# A minibinder against an ApeI dehydratase-like domain

The binder covered a mixed surface on a bacterial ApeI dehydratase-like domain-containing protein, running from the target's N-terminus across short helices and loops to the edge of a strand. Nonpolar side chains lay there alongside charged groups and exposed backbone. All structures and binding effects described here were computed, not measured.

Target sequence: MNMLDSIAAARISGPHATANGSHVFEFRFPASDPTFAGHFPLRPLLPGVFQLEITRAAAEMVVNHPLEVREITKAKFLRPIIPDETLRVELKLSEKADMIQARANFSVTGQAAGETILQMTRKP

Starting binder, 94 residues: MSEKEKLSPEELDRFIEEMLKEFPYIVKWMEYFGDRGLKSARLVIKRKIKPPDLSFETFREILIALFNLPEDDEEVRKALKKLYKKLEEAKQRR

Backbone model:
């Protein structure tokens, strides 16, 4: 099982479109997920890299097309995410020419946990 | 000023190479993540590791959060100081 498999398995809801045109997802990573095993077993925290890959995966689900990240224009990791927390992701997409911008706001129980902005293109 | 502190593609590649040497467990960790994890990390490093007044503590916080490194571990802190010094040396060569 790789990181993409973990993200797919962790999705417990969404995409759910909102009235403002955003999309809400929820993810939960169980303590048994391989990302929490390994070199730092006393620090079961979700690495910040996951927020970037969750953003891309969520955007792919909404766009319904594979996407390639060209640039990261924001990546803020505000709070550690621990196993079994419900991670809420609010995704806003915009498209100009061939570029898709994805802004994701991550939260746990209403507390901001992170924010990412990715610039992406559709993969051929 | 800010533009002068931007890492070139070659400098960024060298920094990533040195980081993986200092933290070989990140290489094994990235086997789980695949090439995408390292590519994403590279893009974050390119974005964040260039501000003109980047302090060591801010540099450390970025890498700890990105890779879930142990906080308050002296060996990790020592390795991060070594990387920070190499980053400063690379900027001096410009």
């Amino acid at each position: 099982m790789n990181m993409l498999d973990s993200i797919a398995a962790a999705r417990i809801s969404g995409p759910h479109a909102t009235a403002n045109g955003s999309h809400v997802f929820e993810f939960r990573f169980p303590a048994s997920d391989p990302t929490f095993a390994g070199h730092f077993p006393l620090r079961p925290l979700l690495p910040g890299v996951f927020q970037l890959e969750i953003t891309r995966a969520a955007a792919e689900m909404v766009v319904n097309h594979p996407l390639e990240v060209r640039e990261i224009t924001k990546a803020k990791f505000l709070r550690p995410i621990i196993p079994d927390e419900t991670l809420r992701v609010e995704l806003k997409l915009s498209e100009k020419a061939d570029m898709i911008q994805a802004r994701a706001n991550f939260s746990v129980t209403g507390q901001a946990a992170g924010e990412t902005i990715l610039q992406m293109t559709r993969k051929p | 000023m800010s533009e002068k502190e931007k890492l070139s593609p070659e400098e960024l590649d060298r920094f990533i190479e040195e980081m993986l040497k200092e933290f070989p467990y990140i290489v094994k960790w990235m086997e789980y993540f695949g090439d995408r994890g390292l590519k994403s990390a590279r893009l974050v490093i390119k974005r964040k590791i260039k501000p003109p007044d980047l302090s060591f503590e801010t540099f450390r916080e970025i890498l700890i959060a990105l890779f879930n490194l142990p906080e308050d571990d002296e060996e990790v802190r020592k390795a991060l100081k070594k990387l920070y010094k190499k980053l400063e040396e690379a900027k001096q060569r410009r």

Binder helix 2 lay against target Met3, Pro34 and His39, helix 3 against target Leu52 and Ile72, and helix 4 against target Gly48, Val49 and Phe77. The following loop reached target Arg43 and Leu45. Each candidate was made from, and compared with, the best design so far, called the parent. Changes always refer to binder residues.

## The helix 4 region and adjoining loop

Lys48→Glu/Ile62→Phe/Ala65→Lys was predicted to bind far better than the start and became the parent. In helix 4, Phe62 packed against target Phe77, where isoleucine had made no steady contact. Lys65 kept alanine's backbone hydrogen bond to target Gly48 and its packing on Phe77, and added a hydrogen bond to the Phe77 backbone. Glu48, in helix 3, gave up lysine's bond to the target Ala75 backbone. Closer engagement of Phe77 plausibly helped, but the three changes were not separated.

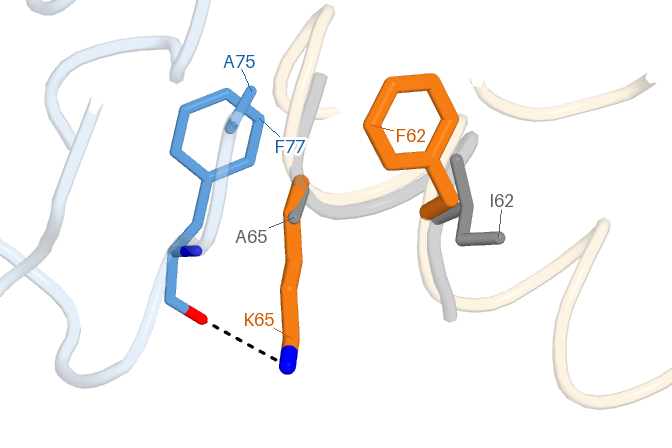
Ala65→Lys and Ile62→Phe beside target Ala75 and Phe77, with old side chains gray, new ones orange and target residues blue. In every panel, a dashed line is a polar contact in that particular model; the text follows the consensus of the predictions, so the two can differ.

Asp73→Pro was computed to be unfavorable and was discarded. Neither residue made steady target contact from this loop position, so the contacts did not explain the loss. Proline may have restricted the loop's shape.

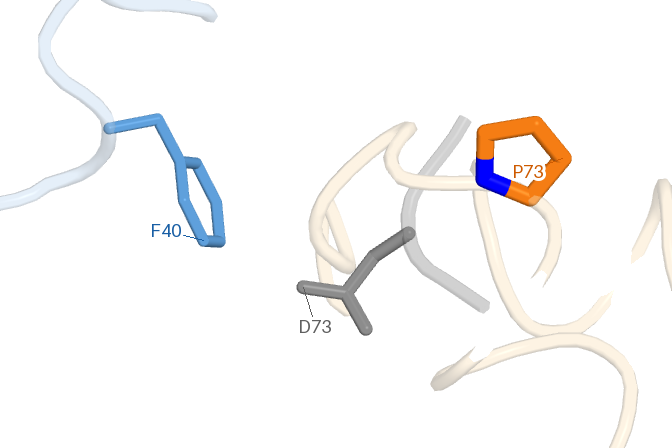
Asp73→Pro, shown with target Phe40.

Leu66→Ala produced a large predicted loss, leaving no reliable bound arrangement. Leu66, in helix 4, had packed against target Val49 and Phe77 while its backbone hydrogen-bonded to Gly48 and Val49. Alanine has the same backbone groups, so the missing nonpolar bulk was the likely cause.

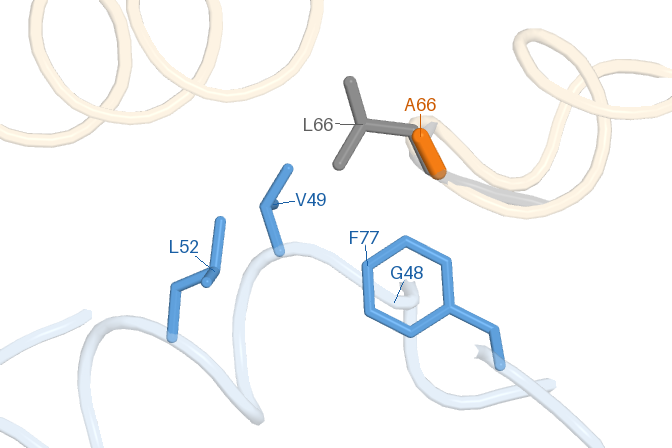
Leu66→Ala near target Gly48, Val49, Leu52 and Phe77.

## Helix 2 and its partner contacts

Tyr32→Arg/Ser40→Lys/Asn68→Val was far inferior by the score, and the complex could not be modelled with confidence. Tyr32, in helix 2, had nestled among target Met3, Pro34, Thr35 and Phe50 and hydrogen-bonded to Ser6 and Asp33. Ser40, in helix 3, had bonded to target Glu53, and loop residue Asn68 to the backbone of target Arg43 and Leu45. With three sites altered, none could be blamed alone.

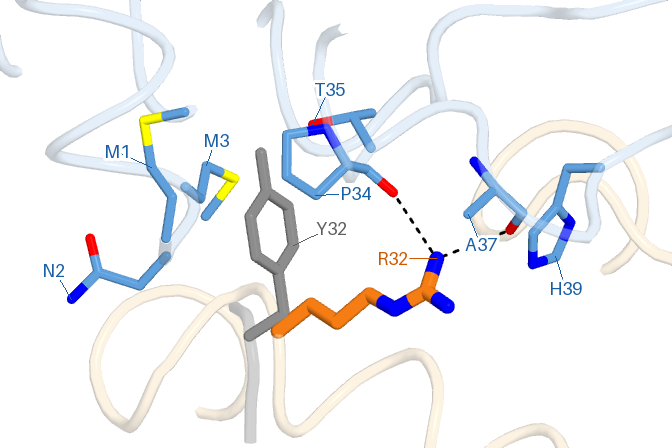
Tyr32→Arg with target Met1, Asn2, Met3, Pro34, Thr35 and His39.

Tyr32→Gly/Asn68→Gln/Leu69→Asp was predicted to bind far worse, again without a dependable pose. Glycine removed the aromatic ring and tends to destabilize helices, while glutamine lengthened the amide that had reached the target backbone. Leu69 had only grazed target Arg43. Their separate effects remained unknown.

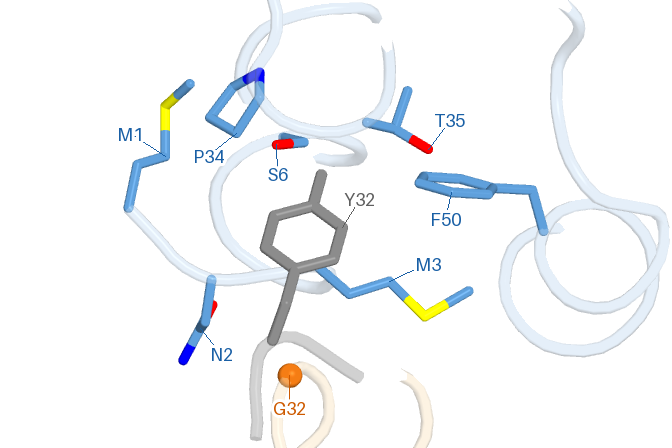
Tyr32→Gly, laid onto the parent's pose, with target Met3, Ser6, Pro34, Thr35 and Phe50.

For Trp29→Leu/Phe67→Val/Asp73→Leu, the result was a large predicted loss and an uncertain placement on the target. Trp29, in helix 2, had packed against and hydrogen-bonded to target His39. Phe67 had brushed target Pro47, and Asp73 had no steady contact. Removing two aromatic rings may have weakened the interface or the binder's own packing.

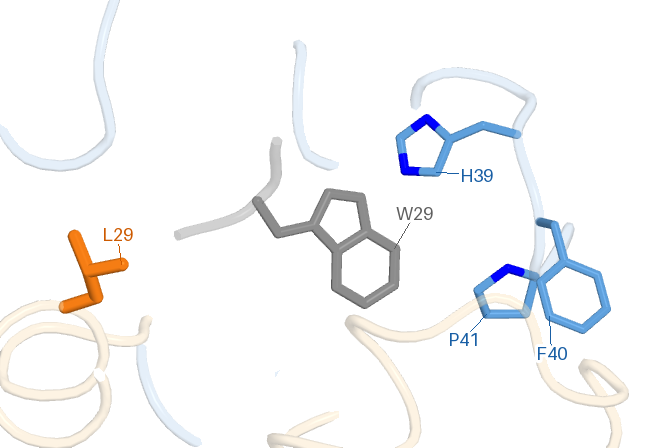
Trp29→Leu, laid onto the parent's pose, beside target His39, Phe40 and Pro41.

Tyr32→Lys alone was computed to be strongly unfavorable. Lysine made only glancing contact with target Asn2, Met3, Pro34 and His39, and tyrosine's hydrogen bonds disappeared. This isolated position 32 and suggested that its site suited a broad ring with a polar tip more than a flexible, charged chain. The parent was retained.

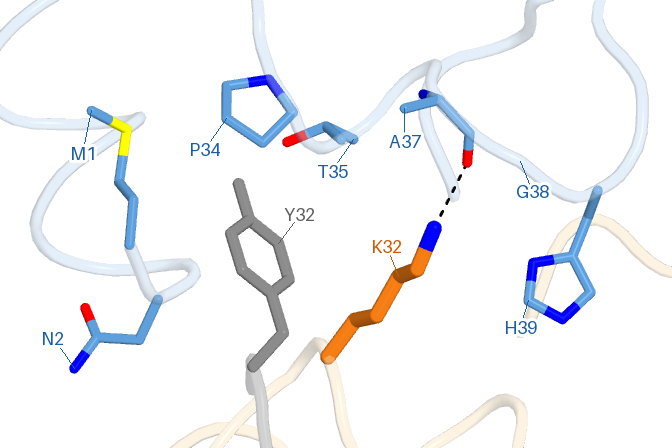
Tyr32→Lys near target Asn2, Pro34, Thr35 and His39.

## The nonpolar patch around target Leu52

Val44→Ala was superior by the score and was carried forward as the new parent. Valine, in helix 3, had packed against target Leu52 and Ile72, whereas alanine only brushed these and Ala75. The contact changes did not account for the gain. A smaller side chain may have let the helix seat more comfortably, and alanine also favors helices more than valine does.

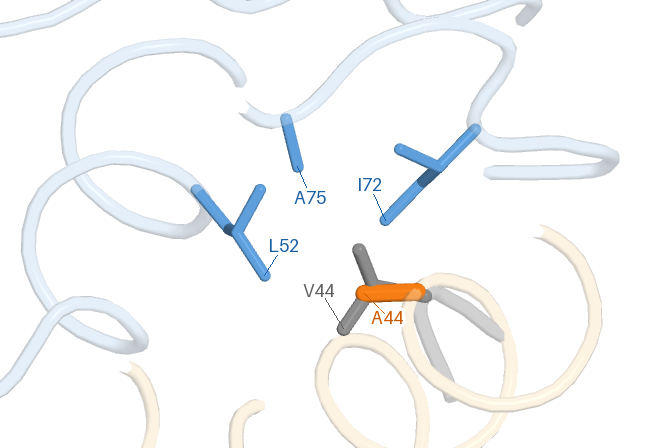
Val44→Ala facing target Leu52, Ile72 and Ala75.

Ser40→Leu was predicted to bind about as well as the parent and was not kept. Leucine lost serine's hydrogen bond to target Glu53 but maintained packing on Leu52 and Glu53 and reached Val69. Binder Arg36 meanwhile switched its salt bridge from target Glu60 to Glu53. The added nonpolar contact may have offset the lost bond.

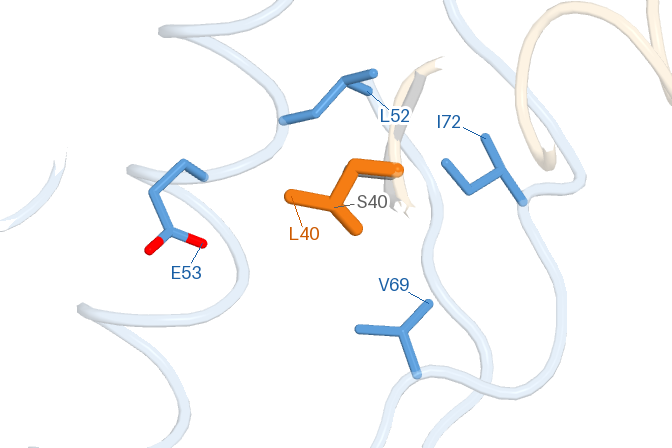
Ser40→Leu among target Leu52, Glu53, Val69 and Ile72.

A large predicted loss followed Ala44→Glu, for which no trustworthy pose emerged. Alanine had sat lightly against target Leu52, Ile72 and Ala75. Glutamate would have brought both bulk and a poorly solvated charge to this nonpolar patch.

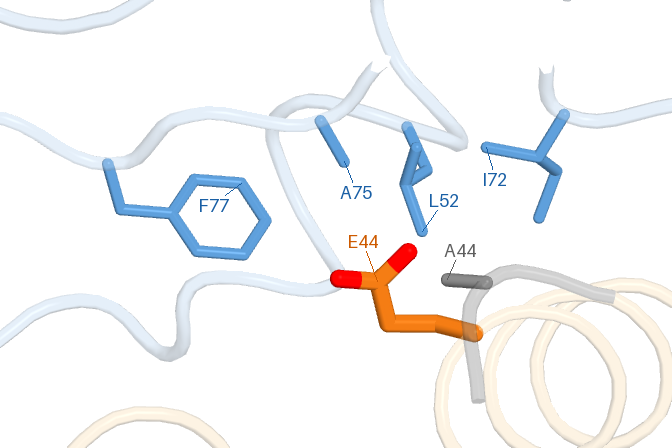
Ala44→Glu with target Leu52, Ile72, Ala75 and Phe77.

Leu66→Asp was far inferior by the score and also lacked a convincing bound arrangement. It replaced leucine's packing on target Val49 and Phe77 with a short, charged group. Like the alanine result, this pointed to a need for a sizeable hydrophobic side chain.

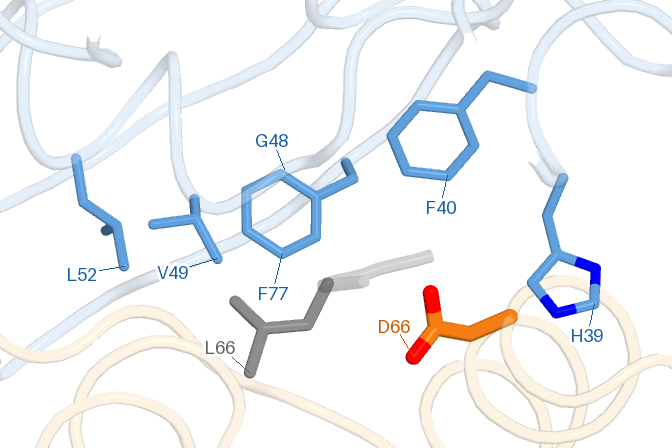
Leu66→Asp, laid onto the parent's pose, near target Gly48, Val49, Leu52 and Phe77.

Ala44→Leu was predicted to bind worse. Leucine packed against target Leu52, Ile72, Ala75 and Phe77, far more extensively than alanine. However, binder Phe62 lost its contact with Phe77, and binder Lys39 lost its hydrogen bond to the target Val69 backbone. The extra bulk apparently disturbed neighboring interactions, and Ala44 stayed.

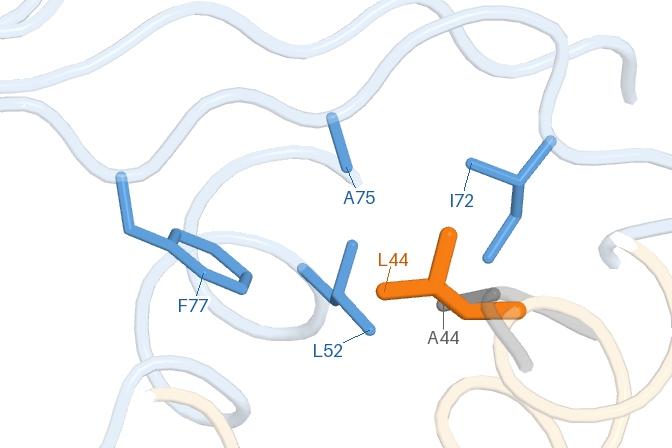
Ala44→Leu against target Leu52, Ile72, Ala75 and Phe77.

## The loop and flanking polar contacts

Tyr25→Ile/Asn68→Gly/Glu71→Pro was computed to be roughly neutral and was not adopted. Position 25, in helix 2, shifted its packing from target His39 to Phe40. Gly68 lost asparagine's hydrogen bonds to the target backbone, while Pro71 packed against target Arg43, which glutamate had only skimmed. The Asn68 bonds were thus dispensable in this combination, although the other changes may have compensated.

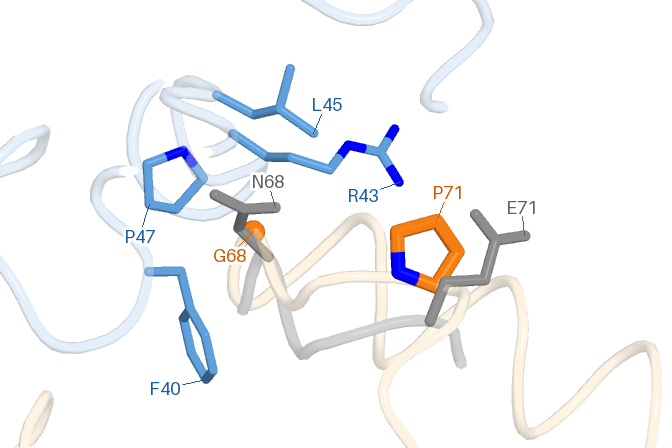
Asn68→Gly and Glu71→Pro with target Phe40, Arg43, Leu45 and Pro47.

Lys65→Arg left predicted binding essentially unchanged, so lysine remained. Arginine preserved the hydrogen bonds to the backbone of target Gly48 and Phe77, along with the packing on Phe77. Either long, basic side chain appeared to fit.

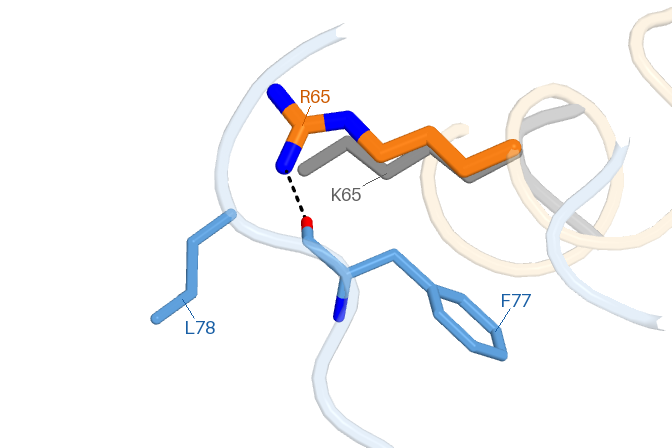
Lys65→Arg beside target Phe77 and Leu78.

Arg36→Tyr/Leu43→Ile/Glu71→Ala was inferior by the score. In helix 3, Arg36 had formed a salt bridge with target Glu60 while lying near the like charges of Arg56 and Lys123. Tyrosine gave up that bridge, packed against target Leu4, Arg56 and Lys123, and hydrogen-bonded to Lys123. Ile43 kept leucine's contacts with target Val69 and Ile72, Ala71 made no steady contact, and binder Lys39 lost its backbone bond to target Val69. Any relief of charge repulsion seemed to be outweighed, though by which change was unclear.

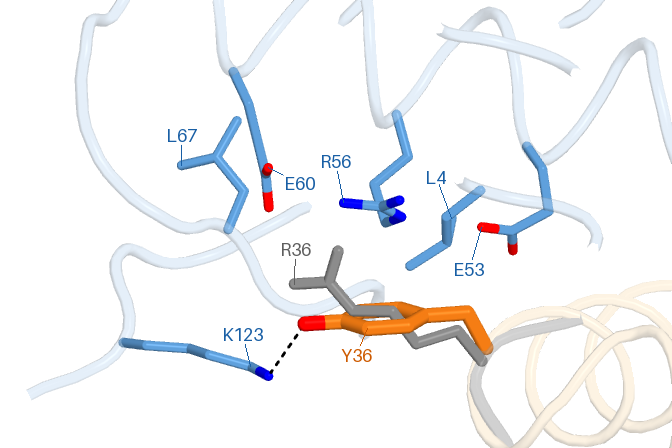
Arg36→Tyr among target Leu4, Glu53, Arg56, Glu60 and Lys123.

Asn68→Leu gave a predicted loss. Leucine spread over target His39, Phe40, Leu45, Leu46 and Pro47 but could not reproduce asparagine's hydrogen bonds to the Arg43 and Leu45 backbone. Because glycine had been tolerated in combination, the problem may have been nonpolar bulk covering backbone groups left without a partner.

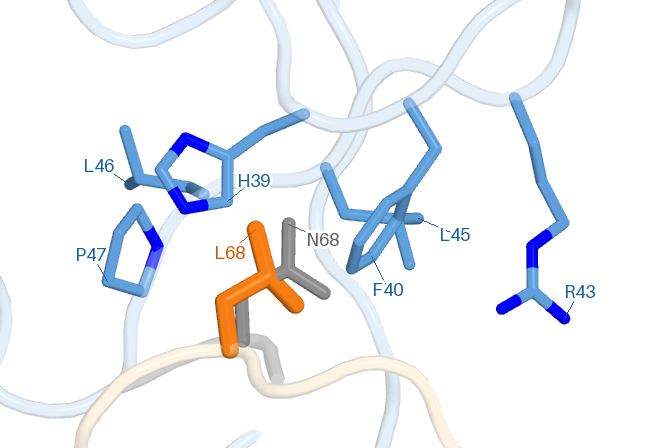
Asn68→Leu with target His39, Phe40, Arg43, Leu45, Leu46 and Pro47.

## Helices 3 and 4 near target Leu52 and Phe77

Ala44→Arg was computed to be strongly unfavorable, and the binder's position became uncertain. Arginine placed a long, charged chain where alanine had just met target Leu52, Ile72 and Ala75. Both charges had now fared far worse here than leucine, suggesting a site that was tight as well as nonpolar.

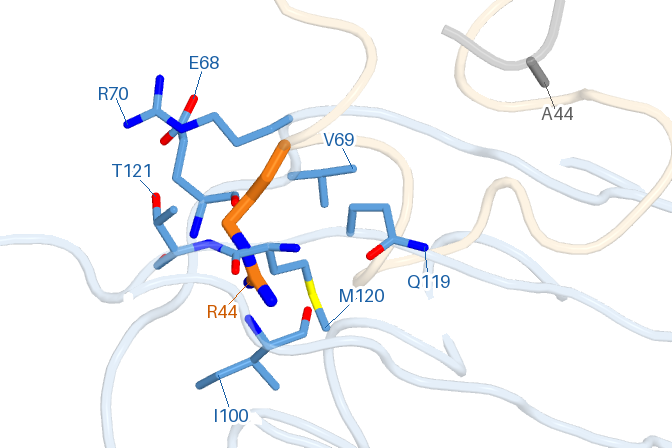
Ala44→Arg, laid onto the parent's pose, with target Glu68, Val69, Arg70 and Gln119.

Lys39→Ser/Ser40→Tyr/Leu66→Met was predicted to bind worse. Ser39, in helix 3, lost lysine's salt bridge to target Glu68 and its hydrogen bond to the Val69 backbone. Tyr40 still bonded to target Glu53 and added packing on Val49 and Val69. Met66 preserved leucine's contacts and reached target Leu52, while binder Lys65 lost its bond to the Phe77 backbone. The lost polar interactions may have outweighed the added packing, but no change was isolated.

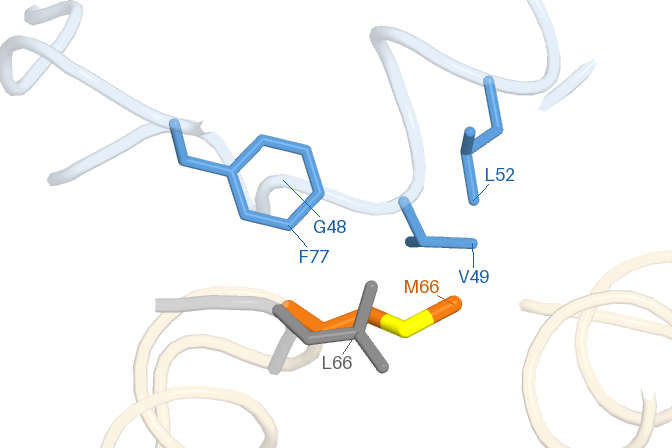
Leu66→Met near target Gly48, Val49, Leu52 and Phe77.

Phe62→Met caused a large predicted loss. Phenylalanine had packed against target Phe77, whereas methionine only grazed Phe77 and Ala75. This single change supported the inference that an aromatic ring at position 62 contributed to the earlier gain from the triple change.

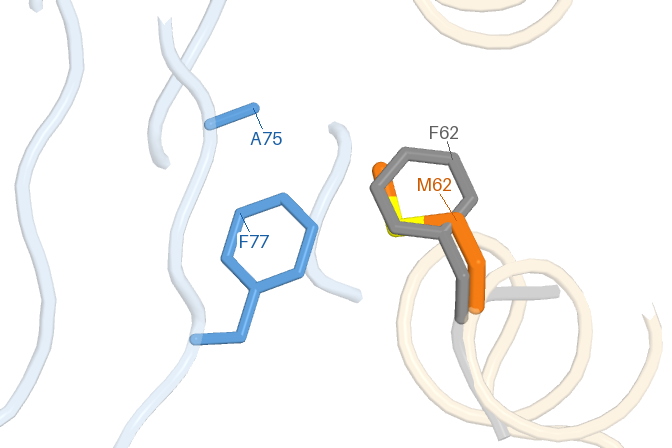
Phe62→Met beside target Ala75 and Phe77.

## What the target wants from a binder

The best design carried Val44→Ala/Lys48→Glu/Ile62→Phe/Ala65→Lys. It was predicted to bind far better than the start, with a confidently modelled interface.

Final sequence: MSEKEKLSPEELDRFIEEMLKEFPYIVKWMEYFGDRGLKSARLAIKREIKPPDLSFETFREFLIKLFNLPEDDEEVRKALKKLYKKLEEAKQRR

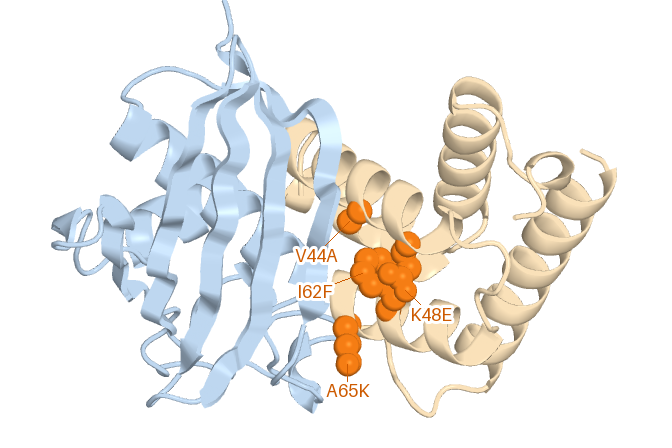
The final complex, with the target pale blue, the binder pale orange and side chains that differ from the start as orange spheres.

The predictions favored three binder anchors: Tyr32 packing and hydrogen-bonding around target Met3 and Pro34, Phe62 against target Phe77, and Leu66 against target Val49 and Phe77. Position 44 did best with a small, nonpolar alanine facing target Leu52 and Ile72.

Around these, the predictions accepted lysine or arginine at binder position 65 and serine or leucine at 40, and preferred asparagine to leucine at 68. Binder Trp29, Arg36 and Lys39 appeared worth keeping, although each was changed only in combination. The predictions argued against charge at 32, 44 or 66, against shrinking Leu66 or exchanging the Phe62 ring for a flexible chain, and against adding bulk at 44 or 68 merely to touch more of the target.